Q: A leucine on one of the target's helices meets both CDR1 and CDR2 of the starting nanobody. The target is a RinA family phage transcriptional regulator from Enterococcaceae.

Target: MGRNDYLINELDRKFANYYNYNKEIAIRKEELKMREADENIGGGKSNIRSNPVELQVIKELSDPYIVNRQLWKKGIKETLEEQDEEVKVLMELKYWGTDSWMDWASFGKKHGYSKPTIYRIRQKVLFGFARKIGEIN

Starting nanobody: QVKLEESGGGLVQAGGSLRLSCAASGRTSSINVVGWFRQTPGKERELVAAINWFVDLTHYADSVKGRFTISRDNAKSTVYLQMNSLKPEDTAVYYCAAWLNPNYTRYWGPGTQVTVSS

Predicted starting complex, target first:
Amino acid sequence: MGRNDYLINELDRKFANYYNYNKEIAIRKEELKMREADENIGGGKSNIRSNPVELQVIKELSDPYIVNRQLWKKGIKETLEEQDEEVKVLMELKYWGTDSWMDWASFGKKHGYSKPTIYRIRQKVLFGFARKIGEIN
Amino acid sequence: QVKLEESGGGLVQAGGSLRLSCAASGRTSSINVVGWFRQTPGKERELVAAINWFVDLTHYADSVKGRFTISRDNAKSTVYLQMNSLKPEDTAVYYCAAWLNPNYTRYWGPGTQVTVSS
Repeated sequence: MGRNDYLINELDRKFANYYNYNKEIAIRKEELKMREADENIGGGKSNIRSNPVELQVIKELSDPYIVNRQLWKKGIKETLEEQDEEVKVLMELKYWGTDSWMDWASFGKKHGYSKPTIYRIRQKVLFGFARKIGEIN
Repeated sequence: QVKLEESGGGLVQAGGSLRLSCAASGRTSSINVVGWFRQTPGKERELVAAINWFVDLTHYADSVKGRFTISRDNAKSTVYLQMNSLKPEDTAVYYCAAWLNPNYTRYWGPGTQVTVSS
């Protein structure tokens, strides 16, 4: 039971973080530029030939931090696009909108849903997302 | 430790299509990224497209966006470049390159000629 709660909480945090991923990626890209300069000073052996612009592209495509955040962004967007409009609006309000401060039970009550029903909606959305990013079948 | 072999090049008329293949052999489990480069005489190789080996995350040069598609088939250890709406400017030797974990050691294939006639 705790393992499923842990997964749901992780998925929930990734979903809630949606609008921060671009900033996180941009910061990481700047870090990779600094490393490129350091490697060139030493005459590195891992790069037989380099074009700095093209080498940066390869580093970004190789970087797990960037790759994961790109995949999570895409997965969240696609998951919401698959929902009917009512569910999409609910998720936008709960995760990024005026109701984001509310716990799920109170949010459900405000929007006319019982506690079991709003939690079922949350779980369906988050498991749909989990499948898109490869966390579950 | 990885060997790359390109195929699928040739002569095609402007507006036509070609599909390049890059077959990898050897320690393919270490591959992280595969890219396609092209080179015309007197110029440096330029990156055309690249793909992450494990997921379908891609990059395209602006000059080929919307016309070229990179894809992978990990079961065959092969990366493809589908080139549509070819222009004479796409004429070049096309090279496959792979970057390997953990040090991003780069391996090149021998290249394949693509010639687009007007």

How does that leucine fit into the site?

A: It is L61, numbering each chain sequentially rather than by an antibody scheme. The binder's V33 rests against it and N52 hydrogen-bonds to its backbone. Nearby, the binder's L47 and H59 touch target V57, and W99 touches target I58. All structures and outcomes here are computed predictions, and real binding may differ.

Q: The binder's Y104, in CDR3, lies against target S62. What happens to binding with Y104F?

A: Binding probably improves, making this the best design so far. F104 keeps S62 and adds target I58. Dropping the hydroxyl may let the ring settle against that hydrophobic side chain.

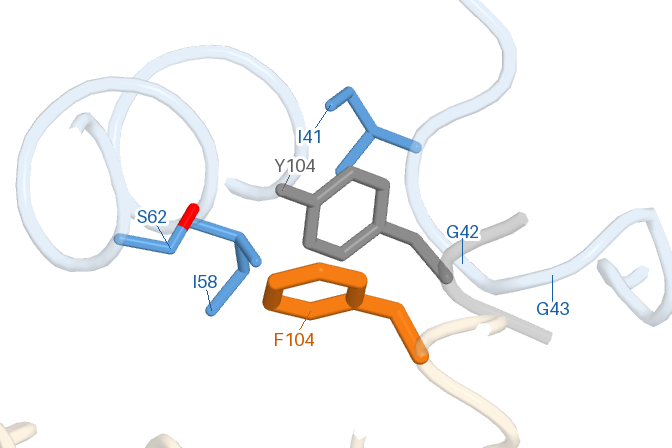
Y104F near target I58 and S62, with the old side chain gray, the new one orange and target residues blue. Here and below, any dashes link polar atoms that lie close in one sampled model; the discussion ignores those that don't recur across predictions.

Q: In CDR2, V55 touches target V67 and L71, while CDR3's N103 grazes target G42. Do V55I and N103T improve recognition?

A: No, predicted recognition is unaffected, and neither is kept. The slightly larger I55 meets the same hydrophobic partners, and T103 has no lasting contact.

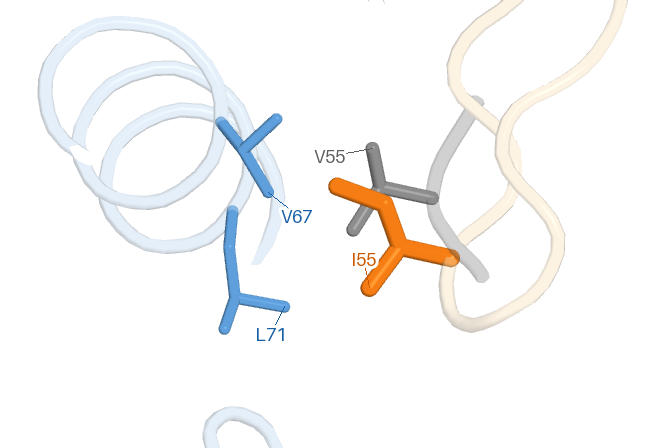
V55I beside target V67 and L71.

Q: The binder's L57 touches target L61 and Q70. Can L57Y, together with V55I, out-bind the best design so far?

A: Yes, it is predicted to, and both carry forward. I55 stays on V67 and L71, while Y57 spreads across target E60, L61, I66 and Q70. A broad ring with a polar tip plausibly suits this mixed surface, though neither mutation is tested alone.

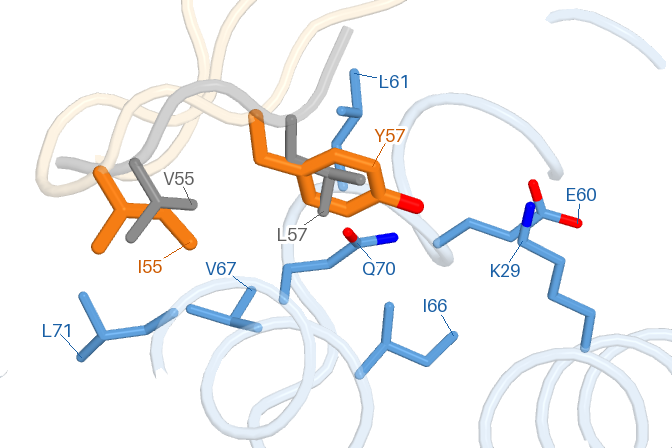
L57Y and V55I among target E60, L61, I66, V67, Q70 and L71.

Q: The binder's A50 brushes target I58 and L61, and I51 brushes L61. What happens with A50P and I51F?

A: Binding probably deteriorates sharply, and no reliable pose emerges. Proline removes a backbone hydrogen-bond donor and phenylalanine adds bulk, so either might distort the base of CDR2.

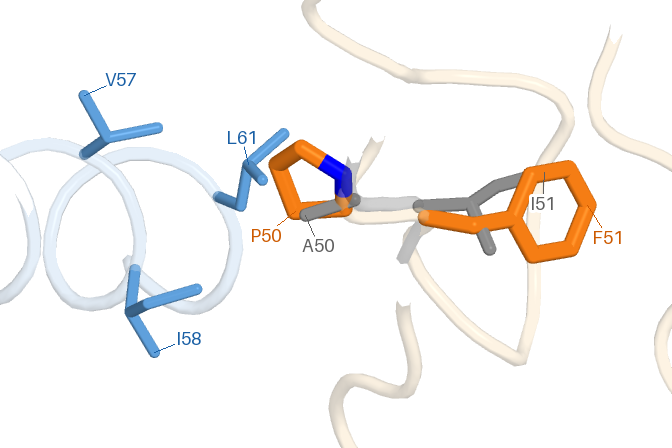
A50P and I51F with target V57, I58 and L61.

Q: CDR1's N32 rests on target S62. Does N32A improve recognition?

A: No, it is expected to stay the same. Alanine loses steady contact with the target, suggesting that the asparagine contributes little.

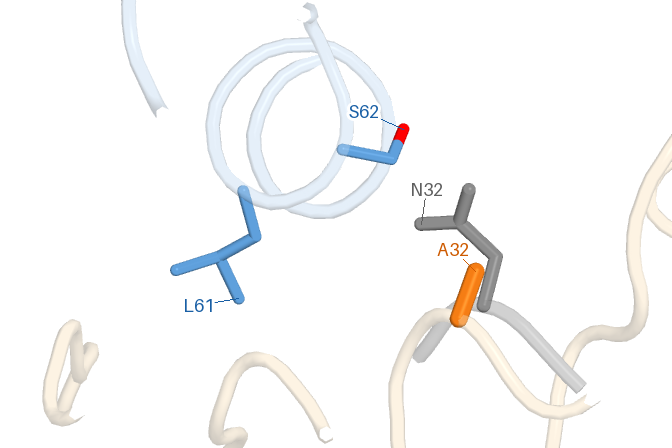
N32A near target L61 and S62.

Q: I55 and Y57 cover the target's helical patch, F104 touches S62, and N103 is free of the target. Can a mutant with I55P, Y57S, N103F and F104L out-bind the best design so far?

A: No, it falls short in the prediction. P55 and S57 are left with only target Q70, which the serine hydrogen-bonds. L104 meets target I41 and S62 and forms a backbone hydrogen bond with G42, while F103 grazes target N40. The lost hydrophobic cover may outweigh these additions.

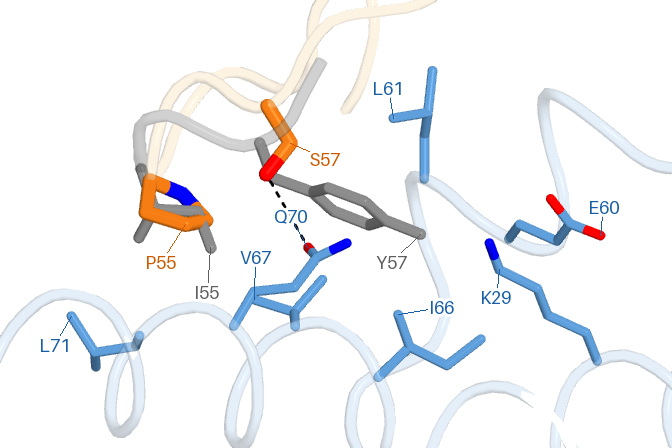
Y57S and I55P facing target L61, I66, V67, Q70 and L71.

Q: Neither F54 nor T105 of the binder steadily touches the target. What happens with F54Y and T105L?

A: Binding probably stays level. Y54 remains out of contact, and L105 reaches target G43, a glycine that offers little surface to bury.

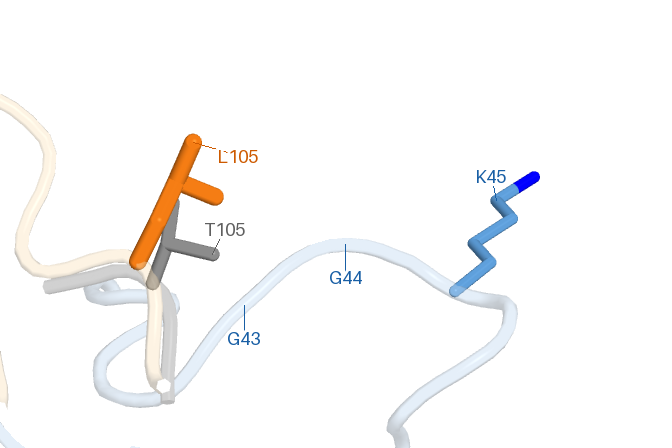
T105L near target G43, G44 and K45.

Q: CDR3's R106 skims target I48 and S50, and N32 still touches S62. Do N32A and R106E improve recognition?

A: No, the model leaves it unchanged. A32 only brushes S62. E106 lightly touches target I48, R49, S50 and L55, but the reversed charge yields no salt bridge with R49.

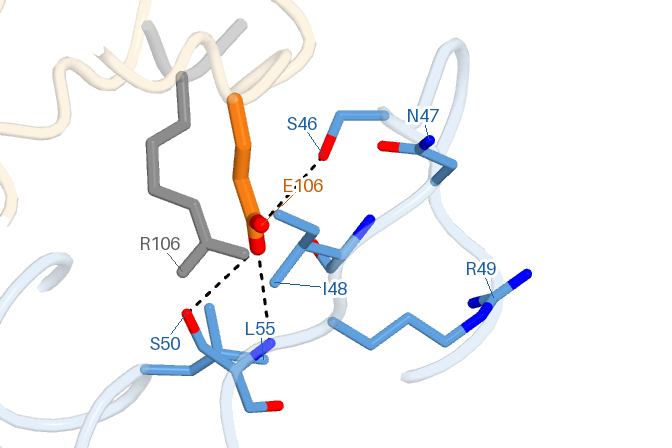
R106E beside target I48, R49, S50 and L55.

Q: Can N32Y, putting a ring on that S62 contact, out-bind the best design so far?

A: No, a tie is predicted. Y32 rests on S62 while the binder's F104 loses it, so one contact may simply replace another.

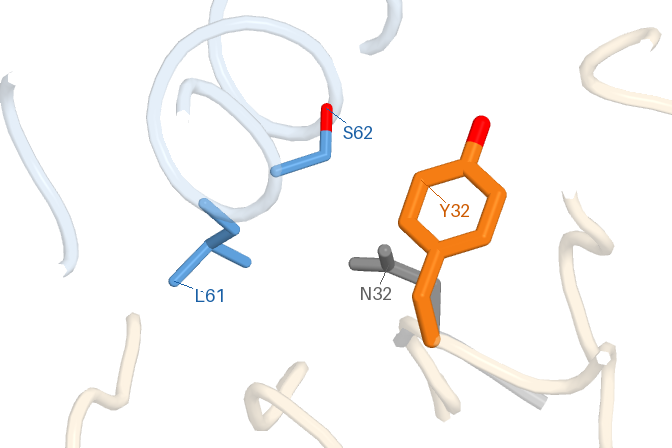
N32Y near target L61 and S62.

Q: Like T105, the binder's N101 has no steady partner on the target. What happens with N101M and T105L?

A: Binding probably holds level. M101 finds no partner either, and L105 just skims target G42 and G43, so the added hydrophobic surface seems to go unused.

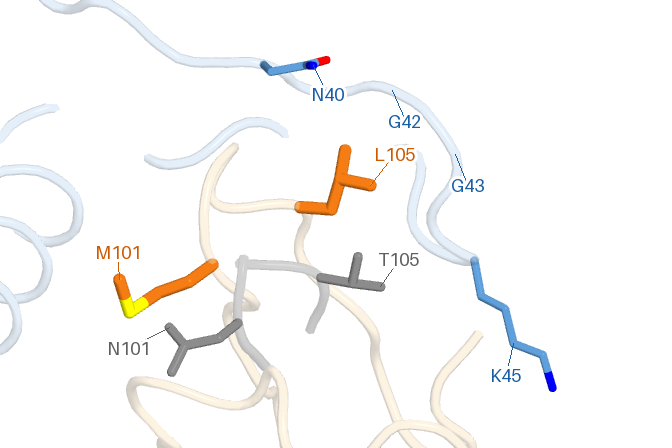
T105L and N101M near target N40, G42, G43 and K45.

Q: The binder's V33 touches target L61 and S62, N52 bonds to L61's backbone, F104 touches S62, and N103 is free. Do V33T, N52Y, N103E and F104D improve recognition?

A: No, predicted recognition worsens greatly, and the binder adopts a different pose. T33 lands on target W101, Y52 bonds to target Y95's backbone, and E103 grazes target M1. The binder's D104 hydrogen-bonds to target Y119 but sits near the like-charged target D103. Changing so many contacts around L61 and S62 probably undoes the original fit.

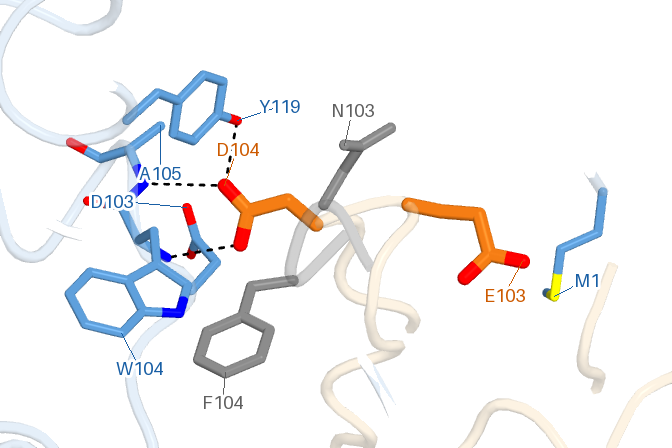
F104D and N103E near target M1, D103, W104 and Y119, with the old binder laid onto the new pose.

Q: A50 lies lightly against target I58 and L61, and I55 sits on V67 and L71. Can A50F with I55W out-bind the best design so far?

A: No, it is expected to fall far short, and the model cannot place it with confidence. Either large ring could crowd the interface.

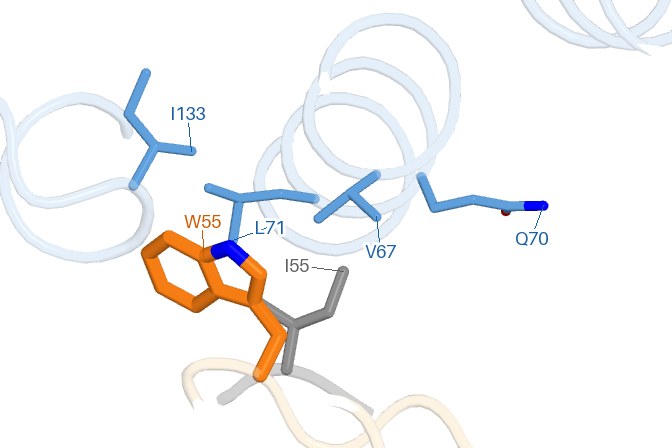
I55W with target V67, Q70 and L71.

Q: The binder's T58 grazes target L61, R106 grazes I48 and S50, and F54 and N101 lack steady contacts. What happens with F54Y, T58D, N101M and R106E?

A: Binding probably improves, and all four enter the best design so far. E106 hydrogen-bonds to target S46 and lies against N47. Y54 and M101 stay free, and D58 still grazes L61. Elsewhere, the binder's D56 settles against target K74, and F104 trades S62 for target K59. The new contacts may help, but no single mutation can take the credit: all except T58D also appear in mutants that tie.

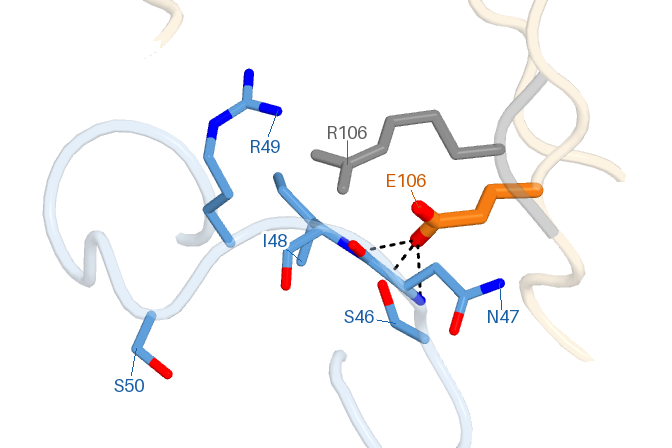
R106E beside target S46, N47, I48 and R49.

Q: D56 forms a salt bridge with target K74, flanked by I55 and Y57 on the helical patch, and E106 holds S46. Do I55G, D56G, Y57I and E106K improve recognition?

A: No, it is predicted to worsen greatly, and the pose shifts. G55 hardly reaches V67 and L71, G56 loses K74, and I57 keeps only V67 and Q70. K106 forms a salt bridge with target E54, apparently too little to offset a stripped and probably more flexible CDR2.

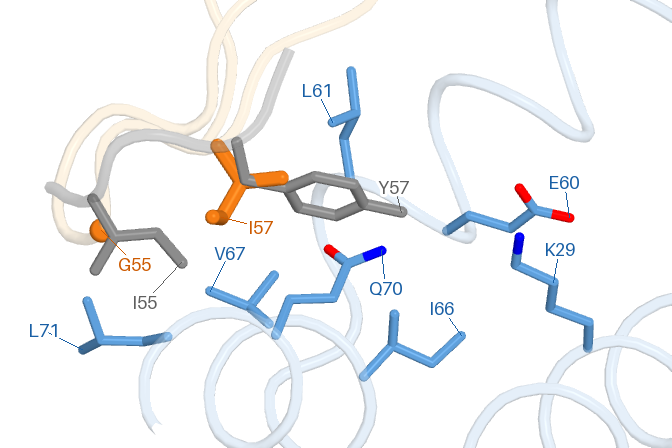
Y57I and I55G facing target L61, I66, V67, Q70 and L71.

Q: The binder's W99 spans target I48 and I58, while D56 pairs with K74. Can D56P with W99F out-bind the best design so far?

A: No, it is modelled as weaker. Proline cannot form the salt bridge, and the smaller F99 keeps I58 but loses I48. Either loss could be responsible.

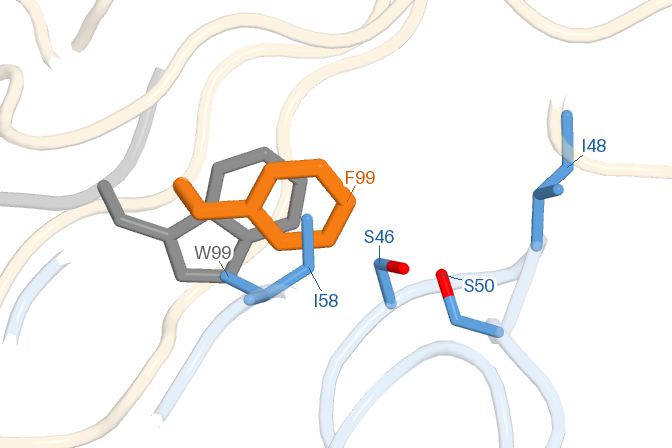
W99F near target I48 and I58.

Q: What happens with A50L, where alanine brushes target I58 and L61, and I55N, where isoleucine covers V67 and L71?

A: Binding probably deteriorates sharply. L50 presses on target V57 and L61, the pose shifts, and the binder's L47 loses its backbone hydrogen bond to target E54. Polar N55 scarcely touches V67. Leucine may wedge the surfaces apart, and asparagine is a poor match for a hydrophobic patch.

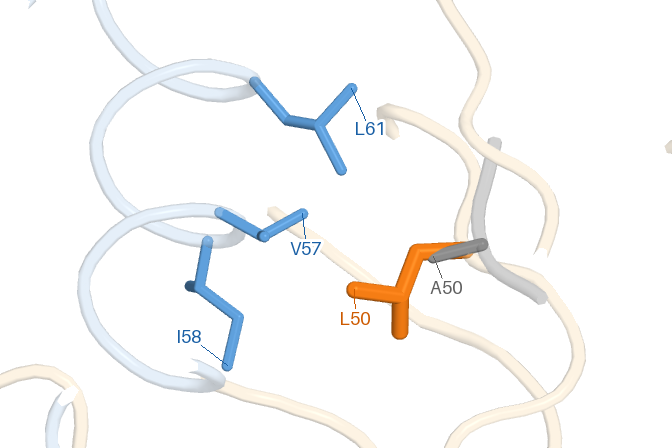
A50L beside target V57, I58 and L61.

Q: E106 touches target S46 and N47, and I55 still covers V67 and L71. Do I55W and E106Y improve recognition?

A: No, predicted recognition is far worse. W55 keeps both partners, but neighboring D56 no longer rests on K74. Y106 loses the hydrogen bond and only skims S46 and R49. Weaker polar contacts in both loops may contribute, though the contacts do not fully explain so large a drop.

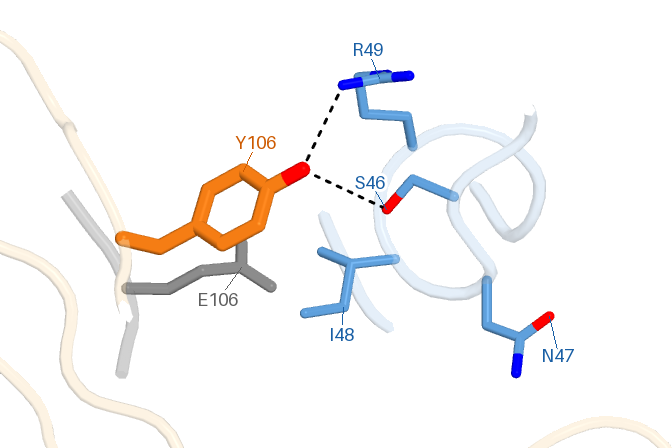
E106Y near target S46, N47, I48 and R49.

Q: Which design is best overall?

A: The one carrying F54Y, V55I, L57Y, T58D, N101M, Y104F and R106E. It is predicted to bind far better than the start, with moderate confidence in its interface.

Final nanobody: QVKLEESGGGLVQAGGSLRLSCAASGRTSSINVVGWFRQTPGKERELVAAINWYIDYDHYADSVKGRFTISRDNAKSTVYLQMNSLKPEDTAVYYCAAWLMPNFTEYWGPGTQVTVSS

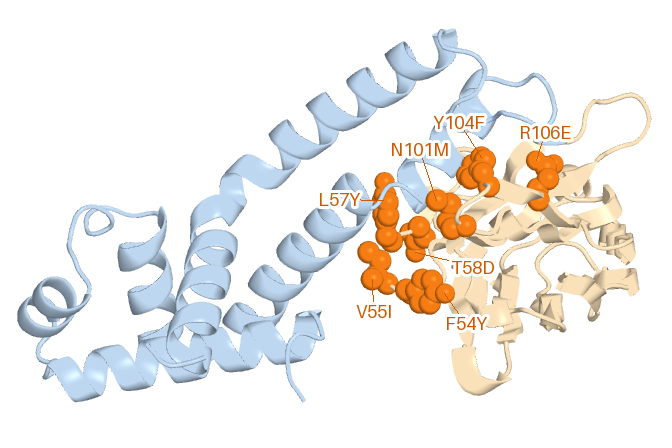
The final complex, with the target pale blue, the binder pale orange and side chains that differ from the start as orange spheres.

Q: What does this target want from a binder?

A: The predictions favor hydrophobic cover along its helices. The binder's V33, W99 and F104 gather around target I58, with phenylalanine preferred to tyrosine at 104. A branched aliphatic residue at 55 fits target V67 and L71, and tyrosine at 57 reaches from target L61 to Q70. Polar contacts complete the best design: binder N52 to target L61's backbone, L47's backbone to target E54, D56 to target K74, and E106 to target S46. Binder position 32 tolerates small and large side chains, and leucine at 105 adds no evident benefit.

The predictions disfavor replacing the binder's A50 with proline or a bulky residue, putting glycine, proline, asparagine or tryptophan at 55, shrinking Y57 or W99, and removing D56's charge. Each of these occurs only alongside other mutations, so the individual penalties remain uncertain.